Biochemist: The target is an ASCH domain-containing protein from Bifidobacterium animalis: MLSHMMVTAKLRPELWELIATGVKRWELRYGEYVCTPDVFQFIHPDTRMILGYARIVDEVRLVDWTPGLLAQLGTVDVELVEALFKDRRMPVHAYHVIPVEVGELLDGFARRVGDDMALNRELLRGDGKVV

The starting design is a 94-residue minibinder: MMYNNNRKLFLMYVPYKAEHLIADIKKFGDEKLAKEVEKVKKEFKETLDKYEKVLLSSDFDEDNPEVEKLLDKLEELLDKLIPLEEEYKEKVKQ

Predicted complex (target, then binder):
């Protein structure tokens, strides 16, 4: 796979704080993304301001999960789990998240694709699909 | 919500690289070229902020005409920035 996927996702700021300090290691989501994501861009649910970025280093698909399991794994209150994950038949995906500074993310991008703006110009328009 | 990782990262990278380029040009001693890059970087960053705001408010509707207009502007600004970087690279070789 020649490209990576960033997912812009709403996250409560208190949960971002737990990710940023290393206390929360797994982020929980319903359903599947179109492709395997490698970075979350977390935004505030109401204001849409960027809270921060995290690399996704592992993914576990959970079936037959319980609210207690999700609360423990995701470092979230069980009441929030019950509010967010209402259909027990739906799998939940747990993403192992590592906070990353934006500069580190961008330096990594440049190492992966090169730092030549002229050669990378086409990324502005044409490289939106995941293969 | 999925977003084109390479486009998104590249758009964020352009002003980030321009900031480092400005610092390098100032250290080289070409204040005029540094000011030219700074002007383009500022417009790019402002346009990028608007682009992201419109995308978020339209739930990532990339067919939105305002999104396309802003992307056109970002491309125009990138095309101004590329020759300025090349000008610096040529000056350093001498």
């Amino acid at each position: 796979m020649l490209s990576h996927m960033m997912v812009t996702a709403k996250l409560r700021p208190e949960l971002w704080e737990l990710i940023a300090t290393g206390v929360k290691r797994w982020e929980l989501r319903y359903g599947e993304y179109v492709c395997t994501p490698d970075v979350f861009q977390f935004i505030h649910p109401d204001t849409r301001m960027i809270l921060g970025y995290a690399r996704i280093v592992d993914e576990v698909r959970l079936v037959d999960w319980t609210p207690g399991l999700l609360a423990q794994l995701g470092t979230v209150d069980v009441e929030l789990v019950e509010a967010l994950f209402k259909d027990r038949r739906m799998p939940v995906h747990a993403y192992h998240v590592i906070p990353v500074e934006v500069g580190e993310l961008l330096d990594g991008f440049a190492r992966r694709v090169g730092d030549d703006m002229a050669l990378n110009r086409e990324l502005l328009r044409g490289d939106g699909k995941v293969v | 919500m999925m977003y084109n990782n390479n486009r998104k990262l590249f758009l964020m990278y352009v002003p980030y690289k321009a900031e480092h380029l400005i610092a390098d040009i100032k250290k080289f001693g070409d204040e005029k070229l540094a000011k030219e890059v700074e002007k383009v970087k500022k417009e790019f960053k402002e346009t990028l902020d608007k682009y992201e705001k419109v995308l978020l408010s339209s739930d990532f509707d990339e067919d939105n005409p305002e999104v396309e207009k802003l992307l056109d502007k970002l491309e125009e600004l990138l095309d101004k920035l590329i020759p300025l970087e090349e000008e610096y690279k040529e000056k350093v070789k001498q």

Where do they meet?

Structural biologist: All structures and binding effects here are computed predictions, not measurements. The binder's first helix lies against the target's hydrophobic Leu105, Leu106, Phe109 and Leu124. Its third helix faces target Met117, Arg121 and Arg125, while its N-terminal loop follows the target strand around Met6.

Biochemist: Taking that binder as the baseline, where does the mutant with valine 14 to leucine and glutamate 68 to asparagine stand?

Structural biologist: Behind it in predicted binding. Position 14 only grazes target Met117 either way, but Asn68 gives up a salt bridge to target Arg125, the likelier cost.

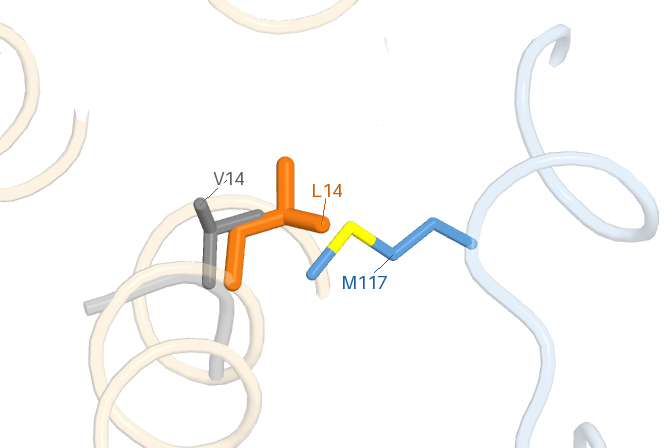
Valine 14 to leucine beside target Met117, with the old side chain gray, the new one orange and the target blue. Only one of the repeated predictions is pictured each time, with dashes for its possible hydrogen bonds; the discussion ignores those that don't recur across predictions.

Biochemist: Do methionine 1 to phenylalanine and glutamate 75 to aspartate leave binding unchanged?

Structural biologist: Yes, roughly, in the prediction, so the baseline stays. Phe1 keeps the backbone hydrogen bond to target Thr8. The shorter Asp75 loses target Arg125 but still pairs with Arg121, which may suffice.

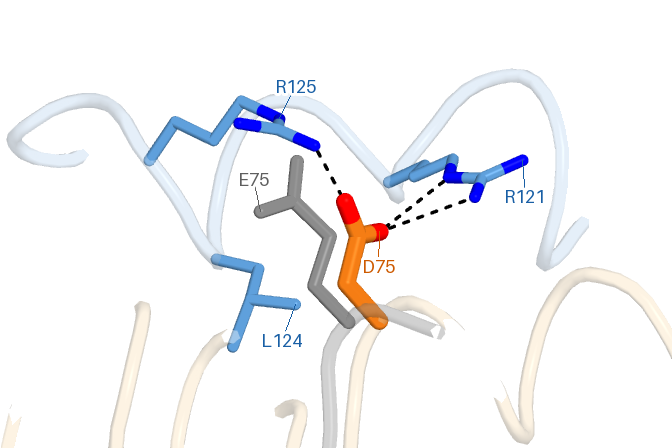
Glutamate 75 to aspartate, with target Arg121, Leu124 and Arg125.

Biochemist: How would tyrosine 16 to methionine and leucine 56 to phenylalanine change engagement?

Structural biologist: Modelled engagement is about the same, and neither is kept. Met16 lacks the tyrosine's hydrogen bonds to target Gly103 and Asp107, while Phe56 settles against target Ile43, Arg48 and Ile50. Loss and gain may cancel.

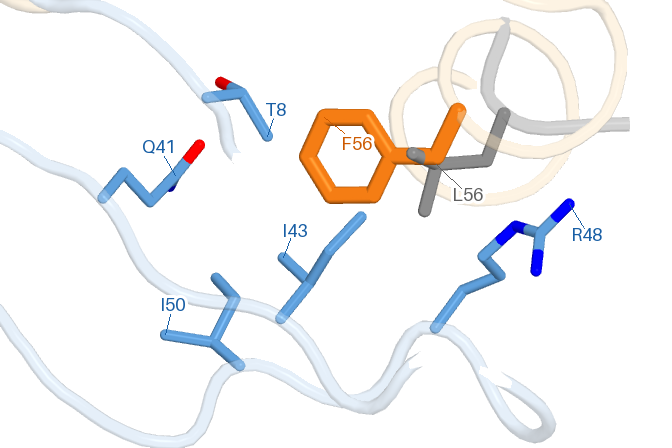
Leucine 56 to phenylalanine, with target Ile43, Arg48 and Ile50.

Biochemist: Are asparagine 6 to glutamine and tyrosine 16 to isoleucine bad news?

Structural biologist: Yes, predicted binding suffers. Binder position 6 stays loosely engaged. Ile16 loses target Gly103 and Asp107 and merely brushes Leu106, plausibly because it lacks tyrosine's reach and hydroxyl.

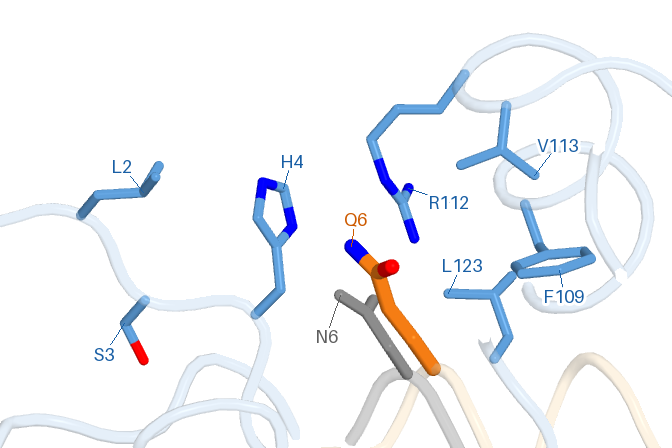
Asparagine 6 to glutamine, with target Phe109, Arg112 and Leu123.

Biochemist: True or false: asparagine 6 to aspartate with tyrosine 13 to phenylalanine boosts affinity.

Structural biologist: True, predicted affinity rises, and this becomes the baseline. Asp6 rests on target Phe109, and its new charge pairs with Arg112. Phe13 keeps the tyrosine's packing, so the hydroxyl looks dispensable. The salt bridge may explain the gain, though neither substitution appears alone.

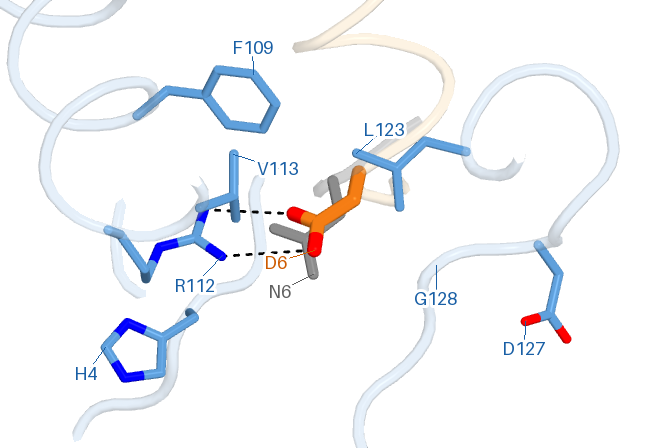
Asparagine 6 to aspartate, with target His4, Phe109 and Arg112.

Biochemist: Where does methionine 2 to histidine with glutamate 85 to aspartate stand?

Structural biologist: About level with the baseline in predicted binding, so it is set aside. His2 trades packing against target Met5 and Pro37 for a backbone bond to Thr8. Asp85 still touches target Met117 and avoids the like charge of Asp116, without evident net benefit.

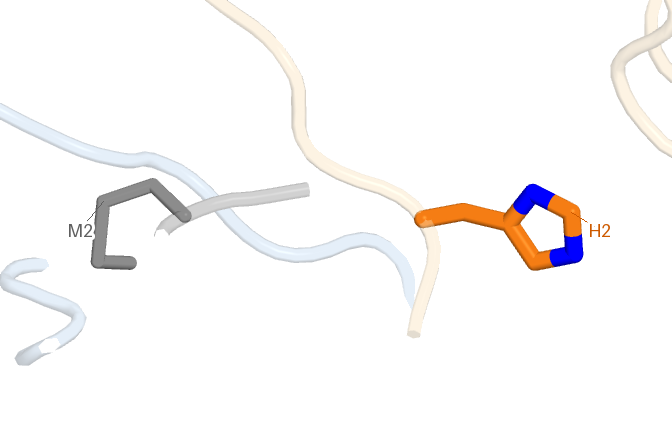
Methionine 2 to histidine, with the old binder overlaid on the new pose.

Biochemist: Do methionine 1 to glutamate and lysine 8 to phenylalanine leave binding unchanged?

Structural biologist: No, computed binding goes up, and both join the baseline. Glu1 makes only glancing contact, but Phe8 lies against target Met6 and Gln41, whereas lysine hardly engaged. Binder Met2 also gains target Val7, Arg29 and Phe40, so added packing may be responsible. Binder Asp6 leaves target Arg112 and now hydrogen-bonds to the backbone of Met5 and Met6.

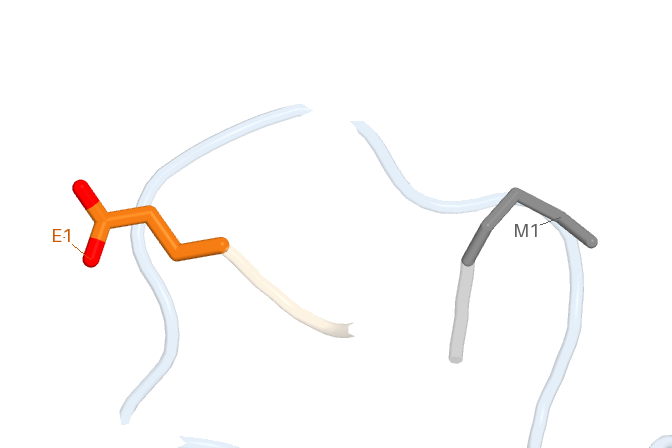
Methionine 1 to glutamate, with the old binder overlaid on the new pose.

Biochemist: How would aspartate 6 to glutamate and isoleucine 82 to valine change engagement?

Structural biologist: They greatly weaken it in the model. Glu6 keeps the charge but loses those bonds to the target backbone, suggesting that length matters. The smaller Val82 also no longer reaches target Arg121.

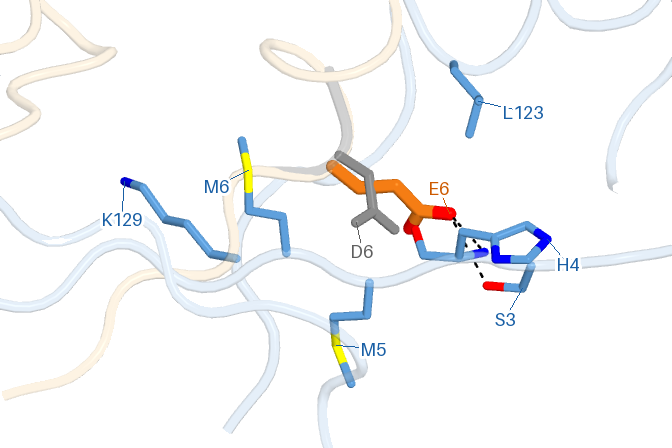
Aspartate 6 to glutamate, with target His4, Met5 and Met6.

Biochemist: Do phenylalanine 10 to tyrosine and leucine 71 to threonine spell trouble?

Structural biologist: Yes, expected binding falls. Tyr10 gains a hydrogen bond with target Asn120 but leaves Phe109 and Arg121, and Thr71 loses target Leu124 and Arg125. Both add polarity where nonpolar packing seems preferable.

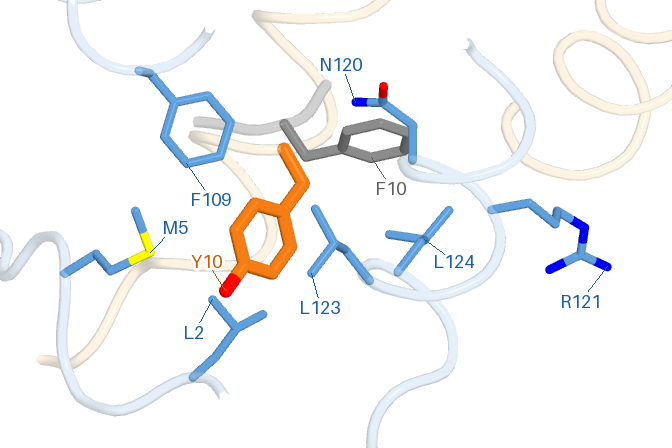
Phenylalanine 10 to tyrosine, with target Phe109, Asn120 and Leu124.

Biochemist: True or false: glutamate 52 to aspartate with leucine 56 to phenylalanine raises affinity.

Structural biologist: False; predicted affinity drops sharply. Asp52 loses a faint contact with target Ile50, and Phe56 makes a backbone hydrogen bond to target Arg48 without settling on the isoleucines. Those changes hardly explain so large a drop. Farther away, binder Met2 loses target Arg29 and Phe40, and binder Tyr3 loses its backbone pairing with target Thr8.

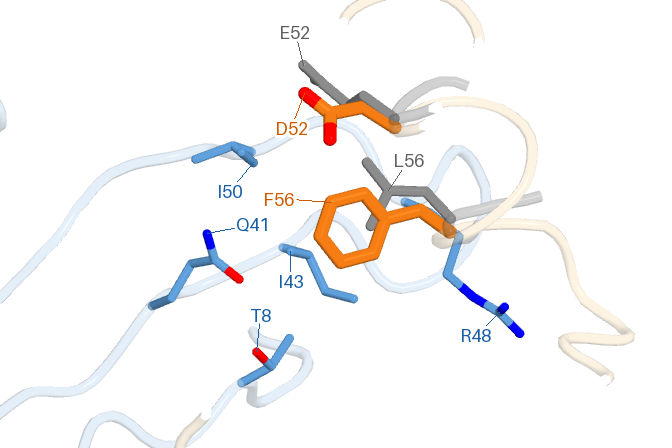
Leucine 56 to phenylalanine and glutamate 52 to aspartate, with target Ile43, Arg48 and Ile50.

Biochemist: Where does arginine 7 to leucine with glutamate 86 to arginine land?

Structural biologist: Behind the baseline, by prediction. Arg86 removes a like charge near target Asp116 but finds no stable partner. Leu7 still touches target Leu124, yet its side chain cannot hydrogen-bond to that residue's backbone as arginine does, a plausible cost.

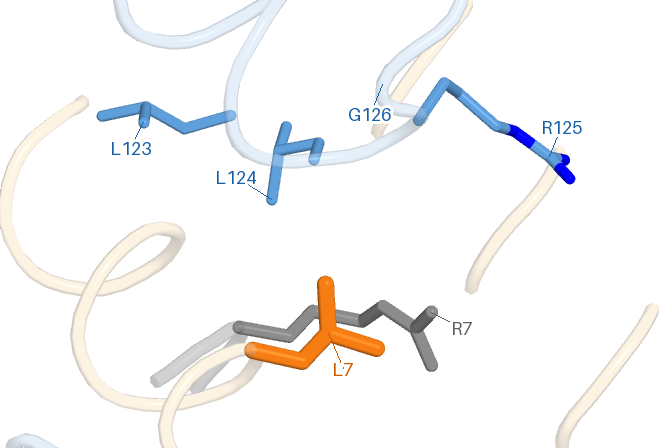
Arginine 7 to leucine, with target Leu123, Leu124 and Arg125.

Biochemist: Is binding unchanged by aspartate 6 to phenylalanine and phenylalanine 10 to tyrosine?

Structural biologist: No, computed binding falls steeply. Tyr10 keeps its packing this time and adds a bond to the backbone of target Met117. Suspicion therefore falls on Phe6, whose ring touches target His4, Met5 and Leu123 but cannot replace aspartate's hydrogen bonds.

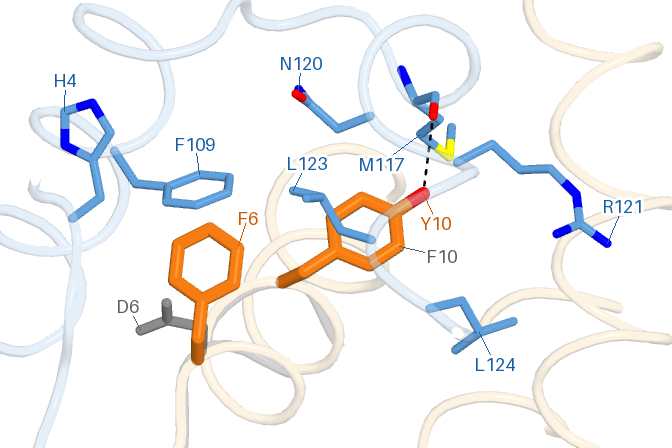
Phenylalanine 10 to tyrosine and aspartate 6 to phenylalanine, with target His4, Phe109 and Met117.

Biochemist: What do arginine 7 to lysine and isoleucine 82 to asparagine do to engagement?

Structural biologist: They weaken it in the model. Lys7 stays positive yet loses the bond to target Leu124's backbone, so charge alone seems insufficient. Polar Asn82 also gives up close packing against target Met117, Ala118 and Arg121.

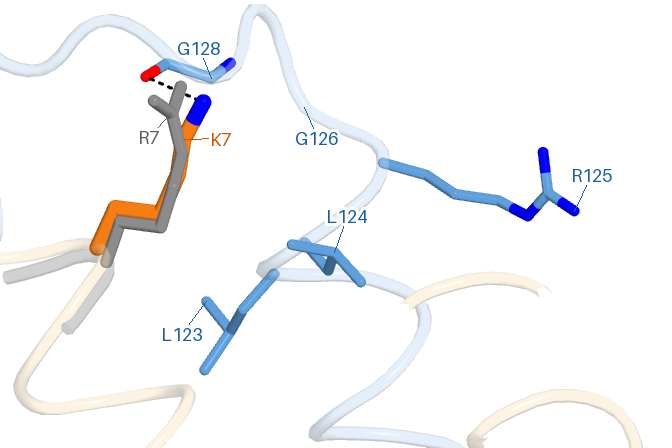
Arginine 7 to lysine, with target Leu124, Arg125 and Gly126.

Biochemist: Are aspartate 6 to leucine and glutamate 52 to tryptophan bad news?

Structural biologist: Yes, predicted binding suffers badly. Trp52 reaches target Gln41, and Leu6 meets target His4 and Leu123. That packing apparently cannot make up for aspartate's lost bonds to the target backbone.

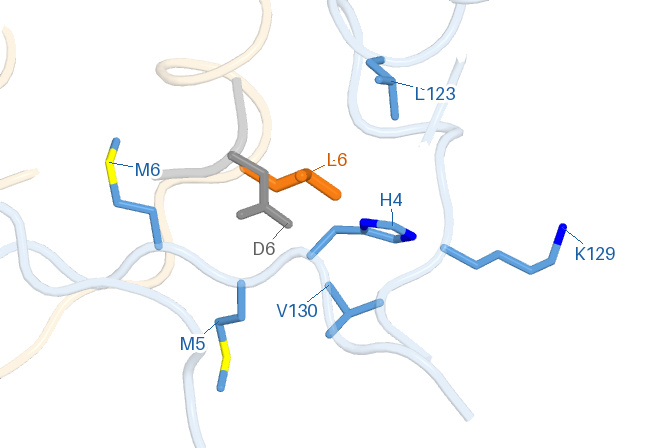
Aspartate 6 to leucine, with target His4, Met5, Met6 and Leu123.

Biochemist: True or false: tyrosine 3 to leucine with asparagine 5 to leucine improves affinity.

Structural biologist: False; expected affinity is far lower. Leu5 lacks the amide that bonds to target Thr8 and Gln41. The backbone pairing also slips: binder position 3 moves from target Thr8 to Met6, and position 5 from target Met6 to His4. Asn5 may help hold the loop in register.

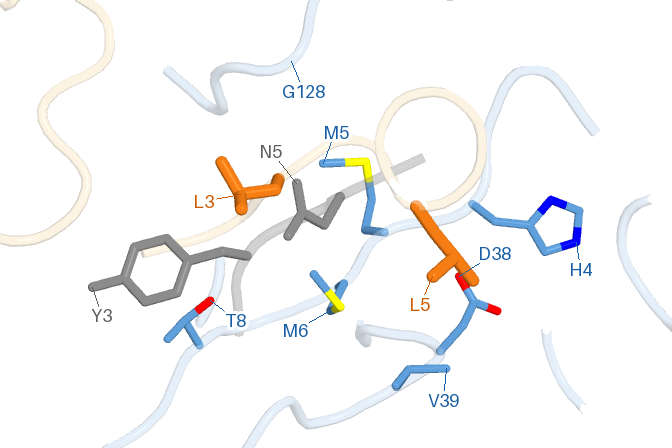
Asparagine 5 to leucine and tyrosine 3 to leucine near target His4, Met6 and Thr8, with the old binder overlaid on the new pose.

Biochemist: Where does aspartate 6 to leucine stand when paired with aspartate 59 to tyrosine?

Structural biologist: Behind the baseline in predicted binding. Leu6 again forfeits the bonds to the target backbone. Tyr59 touches and hydrogen-bonds to target Arg48, but loses the salt bridges to it and Lys10. Either substitution could contribute.

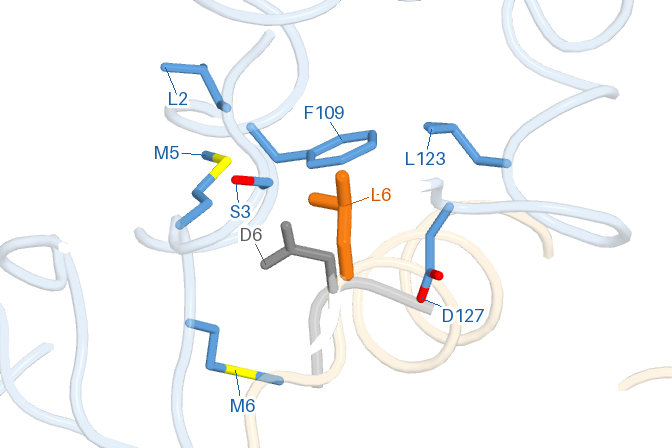
Aspartate 6 to leucine, with target Leu2, Met5 and Leu123.

Biochemist: Do proline 15 to alanine and leucine 56 to phenylalanine leave binding unchanged?

Structural biologist: No, predicted binding rises, and both are kept. Phe56 exchanges target Arg48 for Gln41, Ile43 and Ile50, a largely nonpolar surface suited to a ring. Position 15 has no stable target contact either way, but removing proline may steady the first helix. Phe56 also appears in a level mutant and a much poorer one, so it cannot take sole credit.

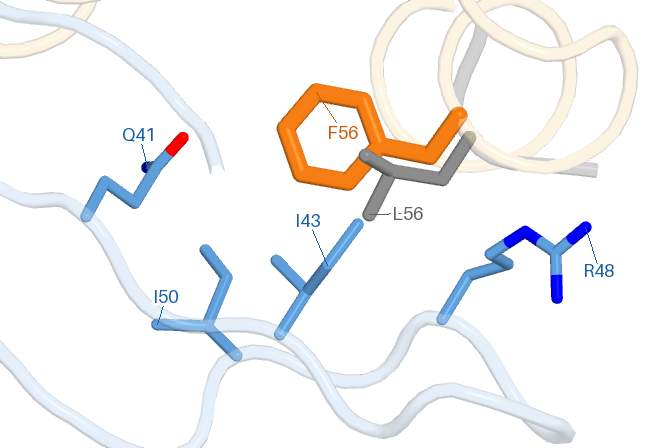
Leucine 56 to phenylalanine, with target Gln41, Ile43, Arg48 and Ile50.

Biochemist: Which design comes out best overall?

Structural biologist: That one, predicted to bind far better than the start. It carries methionine 1 to glutamate, asparagine 6 to aspartate, lysine 8 to phenylalanine, tyrosine 13 to phenylalanine, proline 15 to alanine and leucine 56 to phenylalanine.

Its sequence is: EMYNNDRFLFLMFVAYKAEHLIADIKKFGDEKLAKEVEKVKKEFKETLDKYEKVLFSSDFDEDNPEVEKLLDKLEELLDKLIPLEEEYKEKVKQ

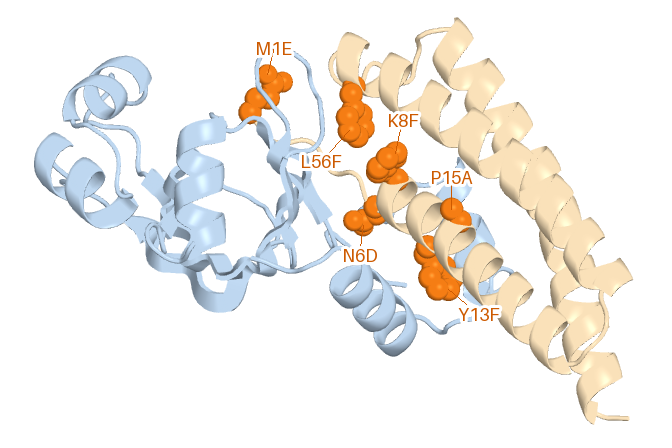
The final complex, with the target pale blue, the binder pale orange and side chains that differ from the start as orange spheres.

Biochemist: So what does this target want from a binder?

Structural biologist: The predictions favor short polar side chains, binder Asn5 and Asp6, along the target's N-terminal strand, and binder Arg7 reaching target Leu124's backbone. They favor nonpolar packing from binder Phe8, Leu9, Phe10, Phe13, Leu71 and Ile82, plus Phe56 when it reaches target Ile43 and Ile50. Around these, binder Tyr16 bonds to target Asp107, binder Asp59 pairs with target Lys10 and Arg48, and acidic binder positions 72, 75 and 79 face target Arg121 and Arg125.

They disfavor longer or hydrophobic replacements for binder Asp6, leucines at 3 and 5, leucine or lysine at 7, tyrosine at 10, and smaller or polar residues at 71 and 82. Because the substitutions come in pairs, each preference remains an inference.